The target is a cupin domain-containing protein from Flavobacteriaceae, of which the sequence considered here may be a single domain. The site comprises several β-strands and adjoining loops, and offers backbone hydrogen-bonding groups alongside hydrophobic and acidic side chains.

Target sequence: MKQLLRFALCTALVLAVFGCKESAPATPADQSTPEAPETPKVASLEIDPLTDPLVVGKDYIQMFSDTLGVQMYLMTMKPGDSVGLHVHPDHTVYVLEGGKLMLYLDGTETMEMELPTGAGFVSGPLTDAATNIGDTEIQLIISEIYRPRE

The starting design is a 93-residue minibinder: DDEEAAKAYRRFTAKVLKAAMKAIKEFLADKDADKTTVRVELKLNVKAPLESLPTMSIYWPAPDGRRVLVNIVPESVDDDGTVLARITVRRIN

Co-folded model of the target and the binder:
Amino acid sequence: MKQLLRFALCTALVLAVFGCKESAPATPADQSTPEAPETPKVASLEIDPLTDPLVVGKDYIQMFSDTLGVQMYLMTMKPGDSVGLHVHPDHTVYVLEGGKLMLYLDGTETMEMELPTGAGFVSGPLTDAATNIGDTEIQLIISEIYRPRE
Amino acid sequence: DDEEAAKAYRRFTAKVLKAAMKAIKEFLADKDADKTTVRVELKLNVKAPLESLPTMSIYWPAPDGRRVLVNIVPESVDDDGTVLARITVRRIN
């Protein structure tokens, strides 16, 4: 997305193939110097480390990507693993390997949930803690979406 | 106020997820159903603006190899803090 390809702005090269971005118009400083440009449009993003899922769940998380205001990662919970209270923004969950969780919601509500492999979930912000109370490993792909809604 | 909104959010979430799990279970028990919509009234005993309550979507595999899609949408909050939520459950290919 975004980069491209070396533009030079040639008409002959403007092929439809490049309808894809490249980027944003660039000079060596804009394109080849990752230090200076770059756009941290999410520079104002600030996440409370006391409730950040990446901090609270750090022992279980393997990050895939953190860009465009979205953090995507794999969470792996072995039997008995527990993630303390944390706060998600808008977020998605896809269940790679299912299992049985005990979910703690609202500080006072607990719910046993059997997550089937292949389930998926999209929600606005959610505060929860969870423990793998089954006897199999659970694997979840999660995206935390900190980019503002329209 | 922020504290009331956070409390409403948490209560709504817990109650509506329980209702959704029940709706999924009942939907899957009816092998001929392709779609159902239920509206539930959830008494939160605290007020909050409608826009502070979450929407949710759940993708649930069914035993017959098809998928079930669940959408949860808060539709209104009345003066006594009762939320009307729409839960739609349907099979998709």

All structures and binding effects described here are computed predictions, not experimental measurements.

Initially, the binder's second strand pairs with the target backbone, S57 with target V122 and Y59 with target G120. Its first helix lies against target L105, M111, M113 and L126, with salt bridges to target D106 and E109. Each step is compared with the parent sequence, the best design up to that point.

## Step 1: T55Y, M56F, I58N

The T55Y, M56F and I58N variant is predicted to bind less tightly than the parent sequence. In the parent, M56 and I58 both rest on target F121, and M56 also on S123, while T55 has no persistent contact. The variant cannot be placed reliably, so poorer hydrophobic cover of F121 is only a possible explanation.

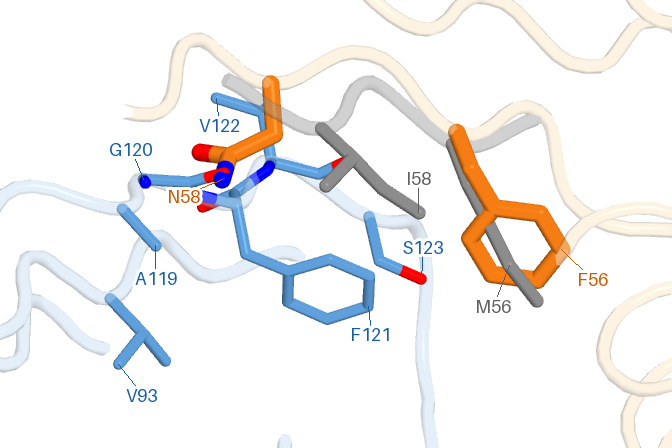
I58N and M56F overlaid on the parent pose near target F121 and S123, with old side chains gray, new ones orange and target residues blue. Throughout, dashed lines are the polar contacts of just the one model drawn; the discussion ignores those that don't recur across predictions.

## Step 2: T36K, Y59F

Bearing T36K and Y59F, the binder is predicted to bind more strongly, and both replacements are carried forward. Position 36 makes no lasting contact in either form. F59 keeps the backbone hydrogen bond to target G120 and now packs against it, while binder L17 gains target M113 and binder W60 gains target A119. The improvement cannot be assigned to either replacement alone.

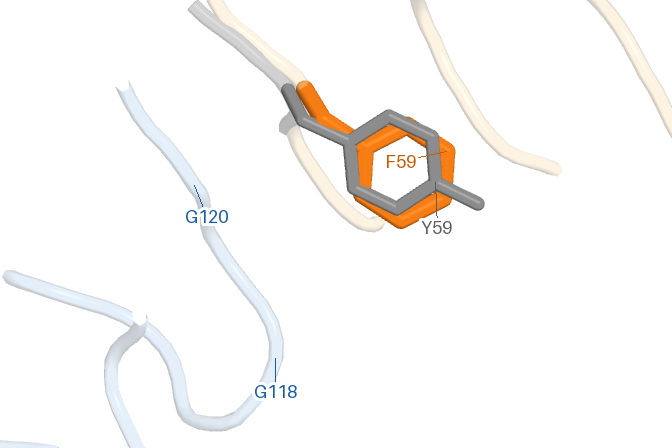
Y59F beside target G118 and G120.

## Step 3: K35E, F59Y

Where K35E and F59Y are made, predicted affinity is roughly preserved, and the parent sequence stands. Position 35 stays off the interface. In a shifted pose, Y59 retains its backbone bond and extends onto target G118 and A119, but binder L17 leaves target M113. These changes may offset one another.

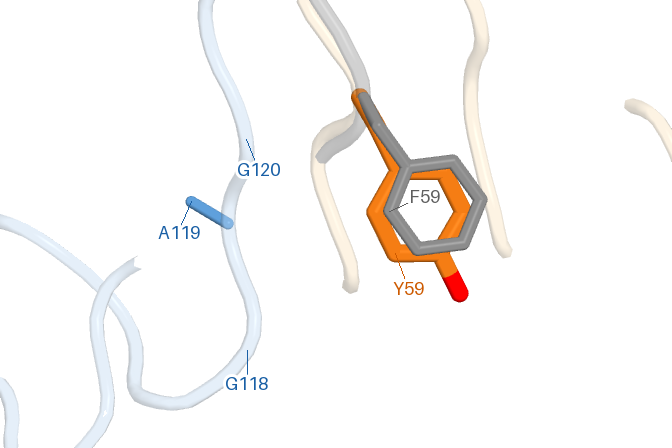
F59Y with target G118, A119 and G120.

## Step 4: K18F, S57Y, P61Y

Swapping in K18F, S57Y and P61Y gives a far weaker binder in the model. Beforehand, K18 forms a salt bridge with target E109, S57 pairs with target V122, and P61 fits against target P116, G118 and A119. Phenylalanine cannot keep the salt bridge, and the new rings may crowd the interface, but no dependable pose is available to confirm this.

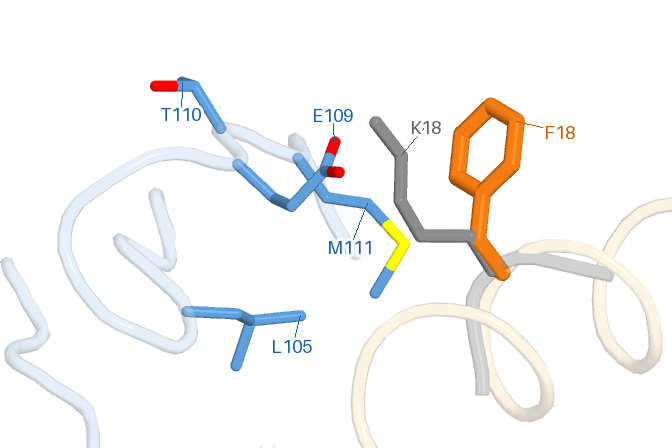
K18F overlaid on the parent pose near target E109 and M111.

## Step 5: M21S, W60K

Modelling M21S and W60K suggests much poorer binding. The parent's M21 lies on target M111 and M113, and its W60 on target P116, A119 and F121. The variant's placement is uncertain, but a small polar residue and a charged one would plausibly cover these nonpolar patches poorly.

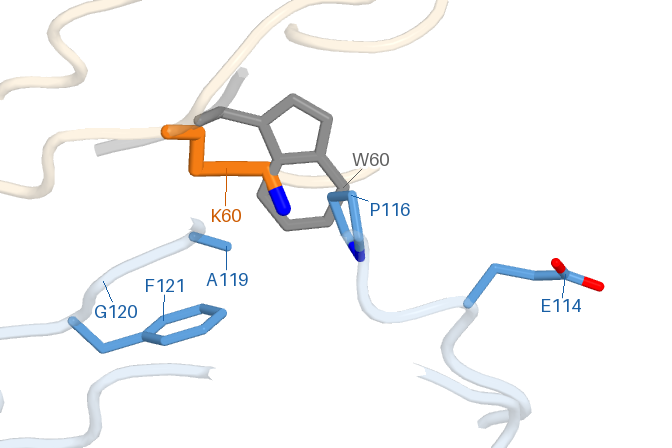
W60K overlaid on the parent pose near target P116, A119 and F121.

## Step 6: Y9R, G65Y

The Y9R and G65Y variant is expected to bind about as tightly as the parent sequence, which is retained. Either side chain at helix position 9 only grazes target P125, and position 65, in the third strand, makes no stable contact. The pose shifts, bringing binder R10 and T13 onto target L105 without evident benefit.

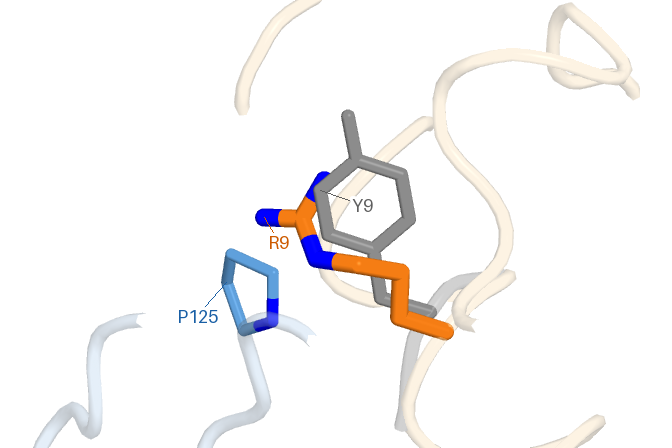
Y9R near target P125, with the parent overlaid on the new pose.

## Step 7: Y9F, A14M, P61V

With Y9F, A14M and P61V, the binder is predicted to bind far less strongly. In the parent, Y9 is peripheral, A14 sits against target L105, and P61 meets the target segment from P116 to A119. No reliable pose emerges. Methionine may be too large for position 14, or valine may fit less well than the rigid proline ring.

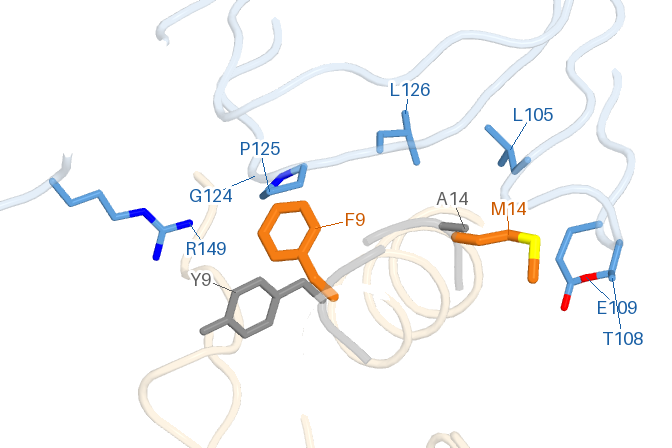
A14M and Y9F overlaid on the parent pose near target L105 and P125.

## Step 8: R10I, R11I, F59L

Where R10I, R11I and F59L are made, computed affinity holds about level, and the parent sequence is kept. As the pose shifts, position 10 moves from target T127 to L105 and D106. Position 11 loses its salt bridge to target D106, as binder K18 does to target E109, so the new packing may compensate for lost charge pairing. L59 maintains the packing and backbone bond at target G120, suggesting that a ring is dispensable there.

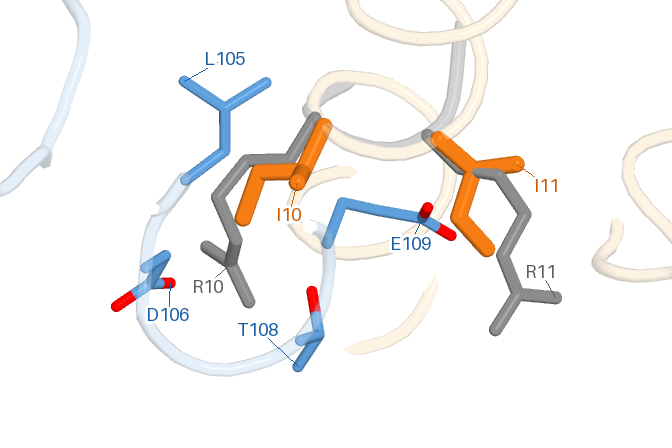
R10I and R11I near target L105, D106 and E109, with the parent overlaid on the new pose.

## Step 9: R11K, F59Y, R91N

Swapping in R11K, F59Y and R91N yields a far stronger predicted binder, which becomes the parent sequence. K11 packs against target D106 in place of the salt bridge, Y59 packs against target G118 while keeping its bond to G120, and position 91 remains outside the interface. Elsewhere, binder T13 gains target G124, binder S52 makes a backbone hydrogen bond to target R149, and binder W60 trades target A119 for E114. The gain may arise from these distributed adjustments, since F59Y brings no improvement when paired with K35E in step 3.

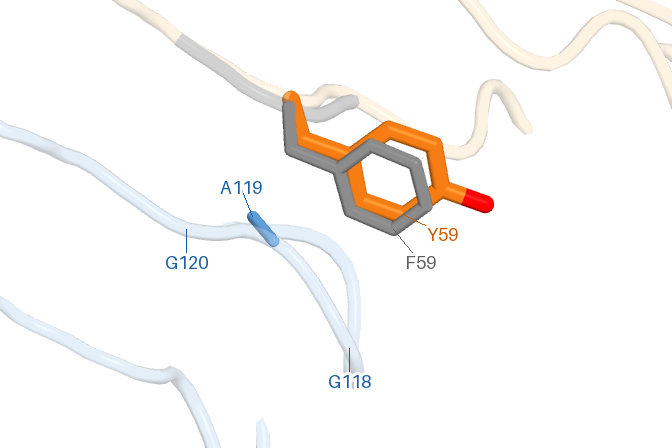
F59Y alongside target G118, A119 and G120.

## Step 10: R10A, T13V, Y59R

Modelling R10A, T13V and Y59R points to much poorer binding. In the parent, R10 hydrogen-bonds to target T127 and T13 to the backbone of target P125. Their nonpolar replacements cannot make these bonds, and in the shifted pose binder M21 leaves target M111 and M113. R59 still pairs with target G120, which makes the helix the likelier source of the loss.

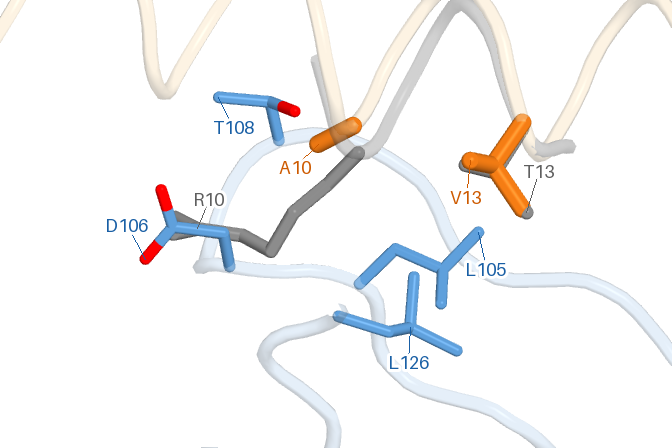
R10A and T13V near target L105 and L126, with the parent overlaid on the new pose.

## Step 11: A14I, L17E

The A14I and L17E variant is predicted to bind far less tightly. I14 reaches beyond target L105 to D106 and L126, whereas E17 exchanges leucine's contacts with target M111 and F121 for a hydrogen bond to S123. A carboxylate is probably costly in such nonpolar surroundings, and the added bulk at position 14 may contribute.

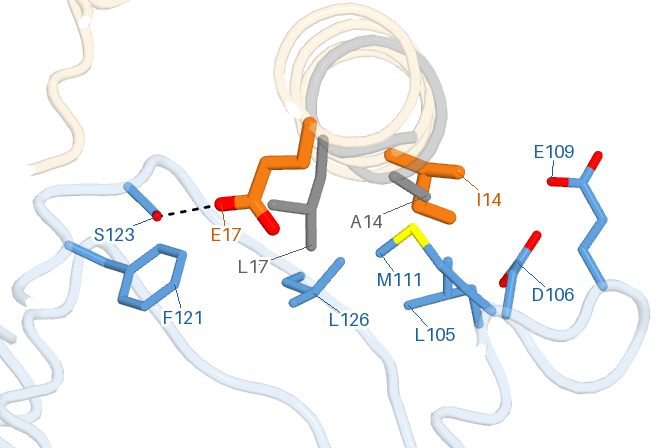
A14I and L17E among target L105, M111, F121 and S123.

## Step 12: R10M, I58K

Bearing R10M and I58K, the binder binds far less strongly in the model. M10 touches target T127 without arginine's hydrogen bond, and the pose shifts so that binder T13 loses its bond to target P125. K58 still contacts target F121, but brings a charge to a hydrophobic surface. Either change could account for the decline.

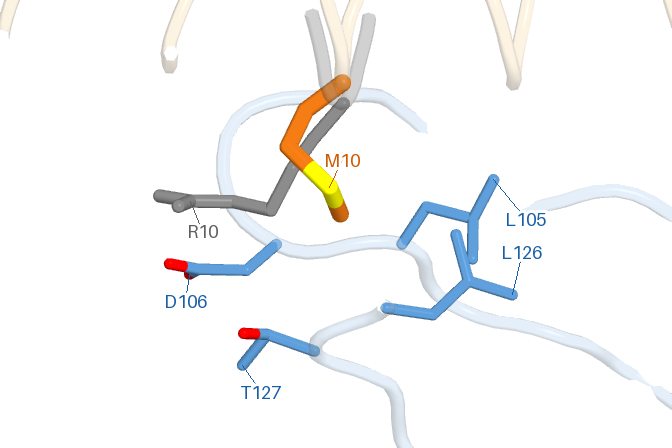
R10M near target L126 and T127, with the parent overlaid on the new pose.

## Step 13: T13S, W60L, P61A

Where T13S, W60L and P61A are made, predicted affinity falls sharply. Each side chain shrinks, and the pose shifts. S13 gives up target G124 and P125 and merely brushes L126. L60 loses tryptophan's hold on target E114, L115, P116 and F121, and A61 retains none of proline's contacts. Reduced packing is the likely cause.

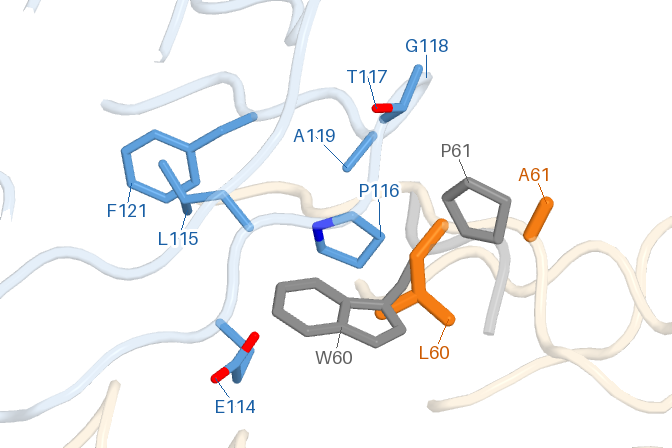
W60L and P61A beside target P116, A119 and F121.

## Step 14: M21K, I58L

Swapping in M21K and I58L leaves a much weaker predicted binder. K21 keeps target M111 and bonds to the backbone of E112, but loses M113, while L58 remains on target F121. Binder R10 also exchanges its bond to target T127 for a salt bridge with D106. The new polar contacts apparently do not make up for those lost, although a poorer fit of leucine cannot be excluded.

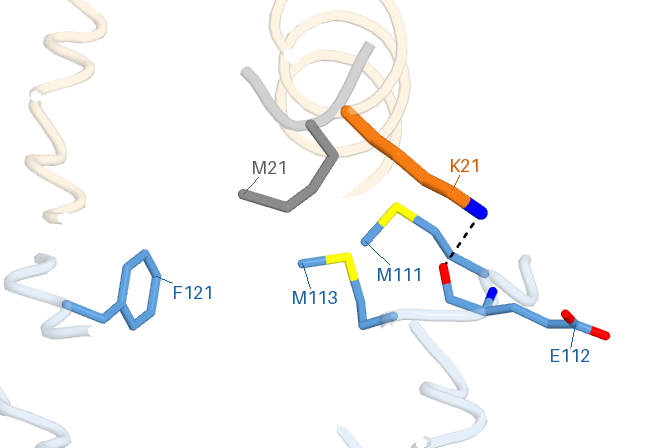
M21K with target M111, E112 and M113.

## Step 15: S52D, I58Y

Modelling S52D and I58Y suggests essentially unchanged binding, and neither is carried forward. Loop residue D52 preserves the backbone hydrogen bond to target R149, and Y58 rests on target F121 as isoleucine does. An aromatic ring thus seems acceptable here, even though binder L17 loses its own contact with F121.

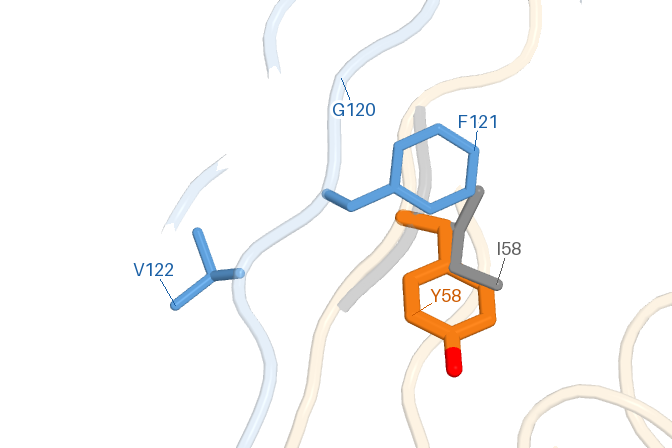
I58Y beside target G120, F121 and V122.

## Step 16: K11R, L17F, Y59F

The K11R, L17F and Y59F variant is expected to bind less tightly than the parent sequence. R11 scarcely reaches target D106, and F59 keeps its backbone bond but loses target G118. F17 adds target M113 to leucine's contacts with M111 and F121, yet this wider reach does not rescue the combination.

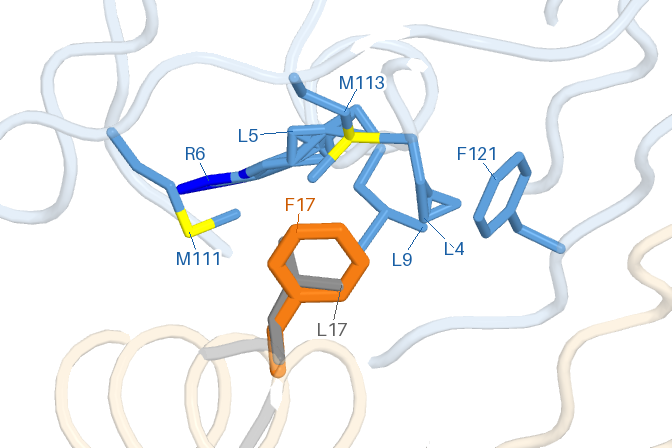
L17F near target M111, M113 and F121, with the parent overlaid on the new pose.

## Step 17: Y9F, M56I, I58N

With Y9F, M56I and I58N, the binder is predicted to bind far less strongly. F9 settles more closely on target P125, but I56 loses target S123 and only skims V122. N58 sets a polar amide against target F121, from which binder L17 withdraws. Step 1 also includes I58N, which supports, without proving, a need for nonpolar surface at this position.

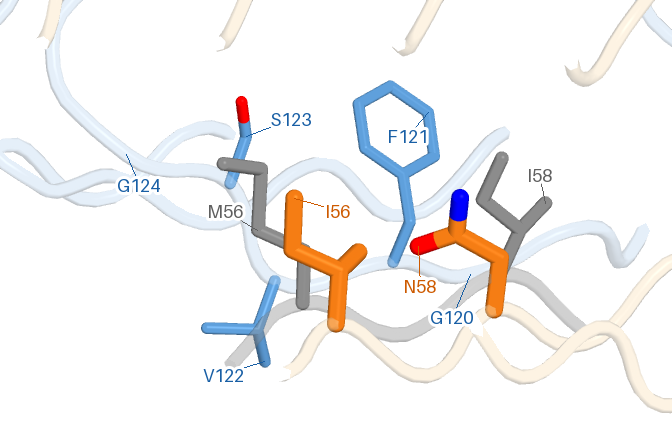
I58N and M56I near target F121, V122 and S123.

## What the target favors

The best design is that of step 9, which differs from the start by R11K, T36K and R91N. It is predicted to bind far better than the start, and its interface is modelled with confidence.

Final sequence: DDEEAAKAYRKFTAKVLKAAMKAIKEFLADKDADKKTVRVELKLNVKAPLESLPTMSIYWPAPDGRRVLVNIVPESVDDDGTVLARITVRNIN

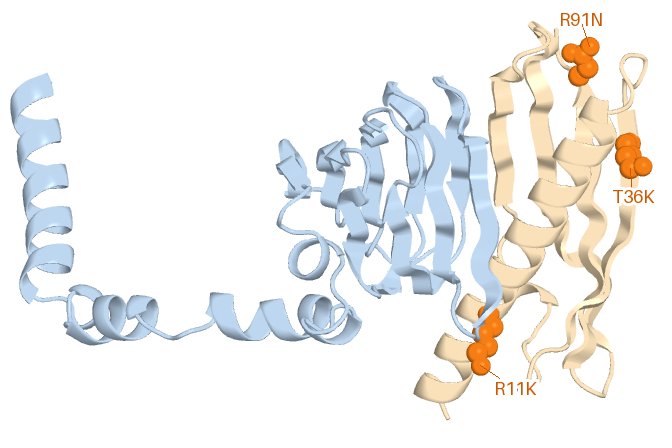
The final complex, with the target pale blue, the binder pale orange and side chains that differ from the start as orange spheres.

The predictions favor a binder strand paired through positions 57 and 59 with target V122 and G120, beside a helix that covers the neighboring hydrophobic surface. Because replacements come in groups, preferences at single positions remain inferences. On the strand, these are methionine at 56, isoleucine or tyrosine at 58 against target F121, and W60 and P61 around target P116. Position 59 is more permissive, accepting tyrosine, phenylalanine or leucine.

On the helix, the predictions favor R10 and T13 as hydrogen-bond donors to target T127 and P125, a small residue at 14 against target L105, and nonpolar L17 and M21 over target M111, M113 and F121. K11 and K18 face the acidic target residues D106 and E109, although salt bridges there appear replaceable. Combinations that put charge at 17, 21, 58 or 60, place asparagine at 58, enlarge position 14, or replace W60 or P61 all give weaker predicted binding and are best avoided.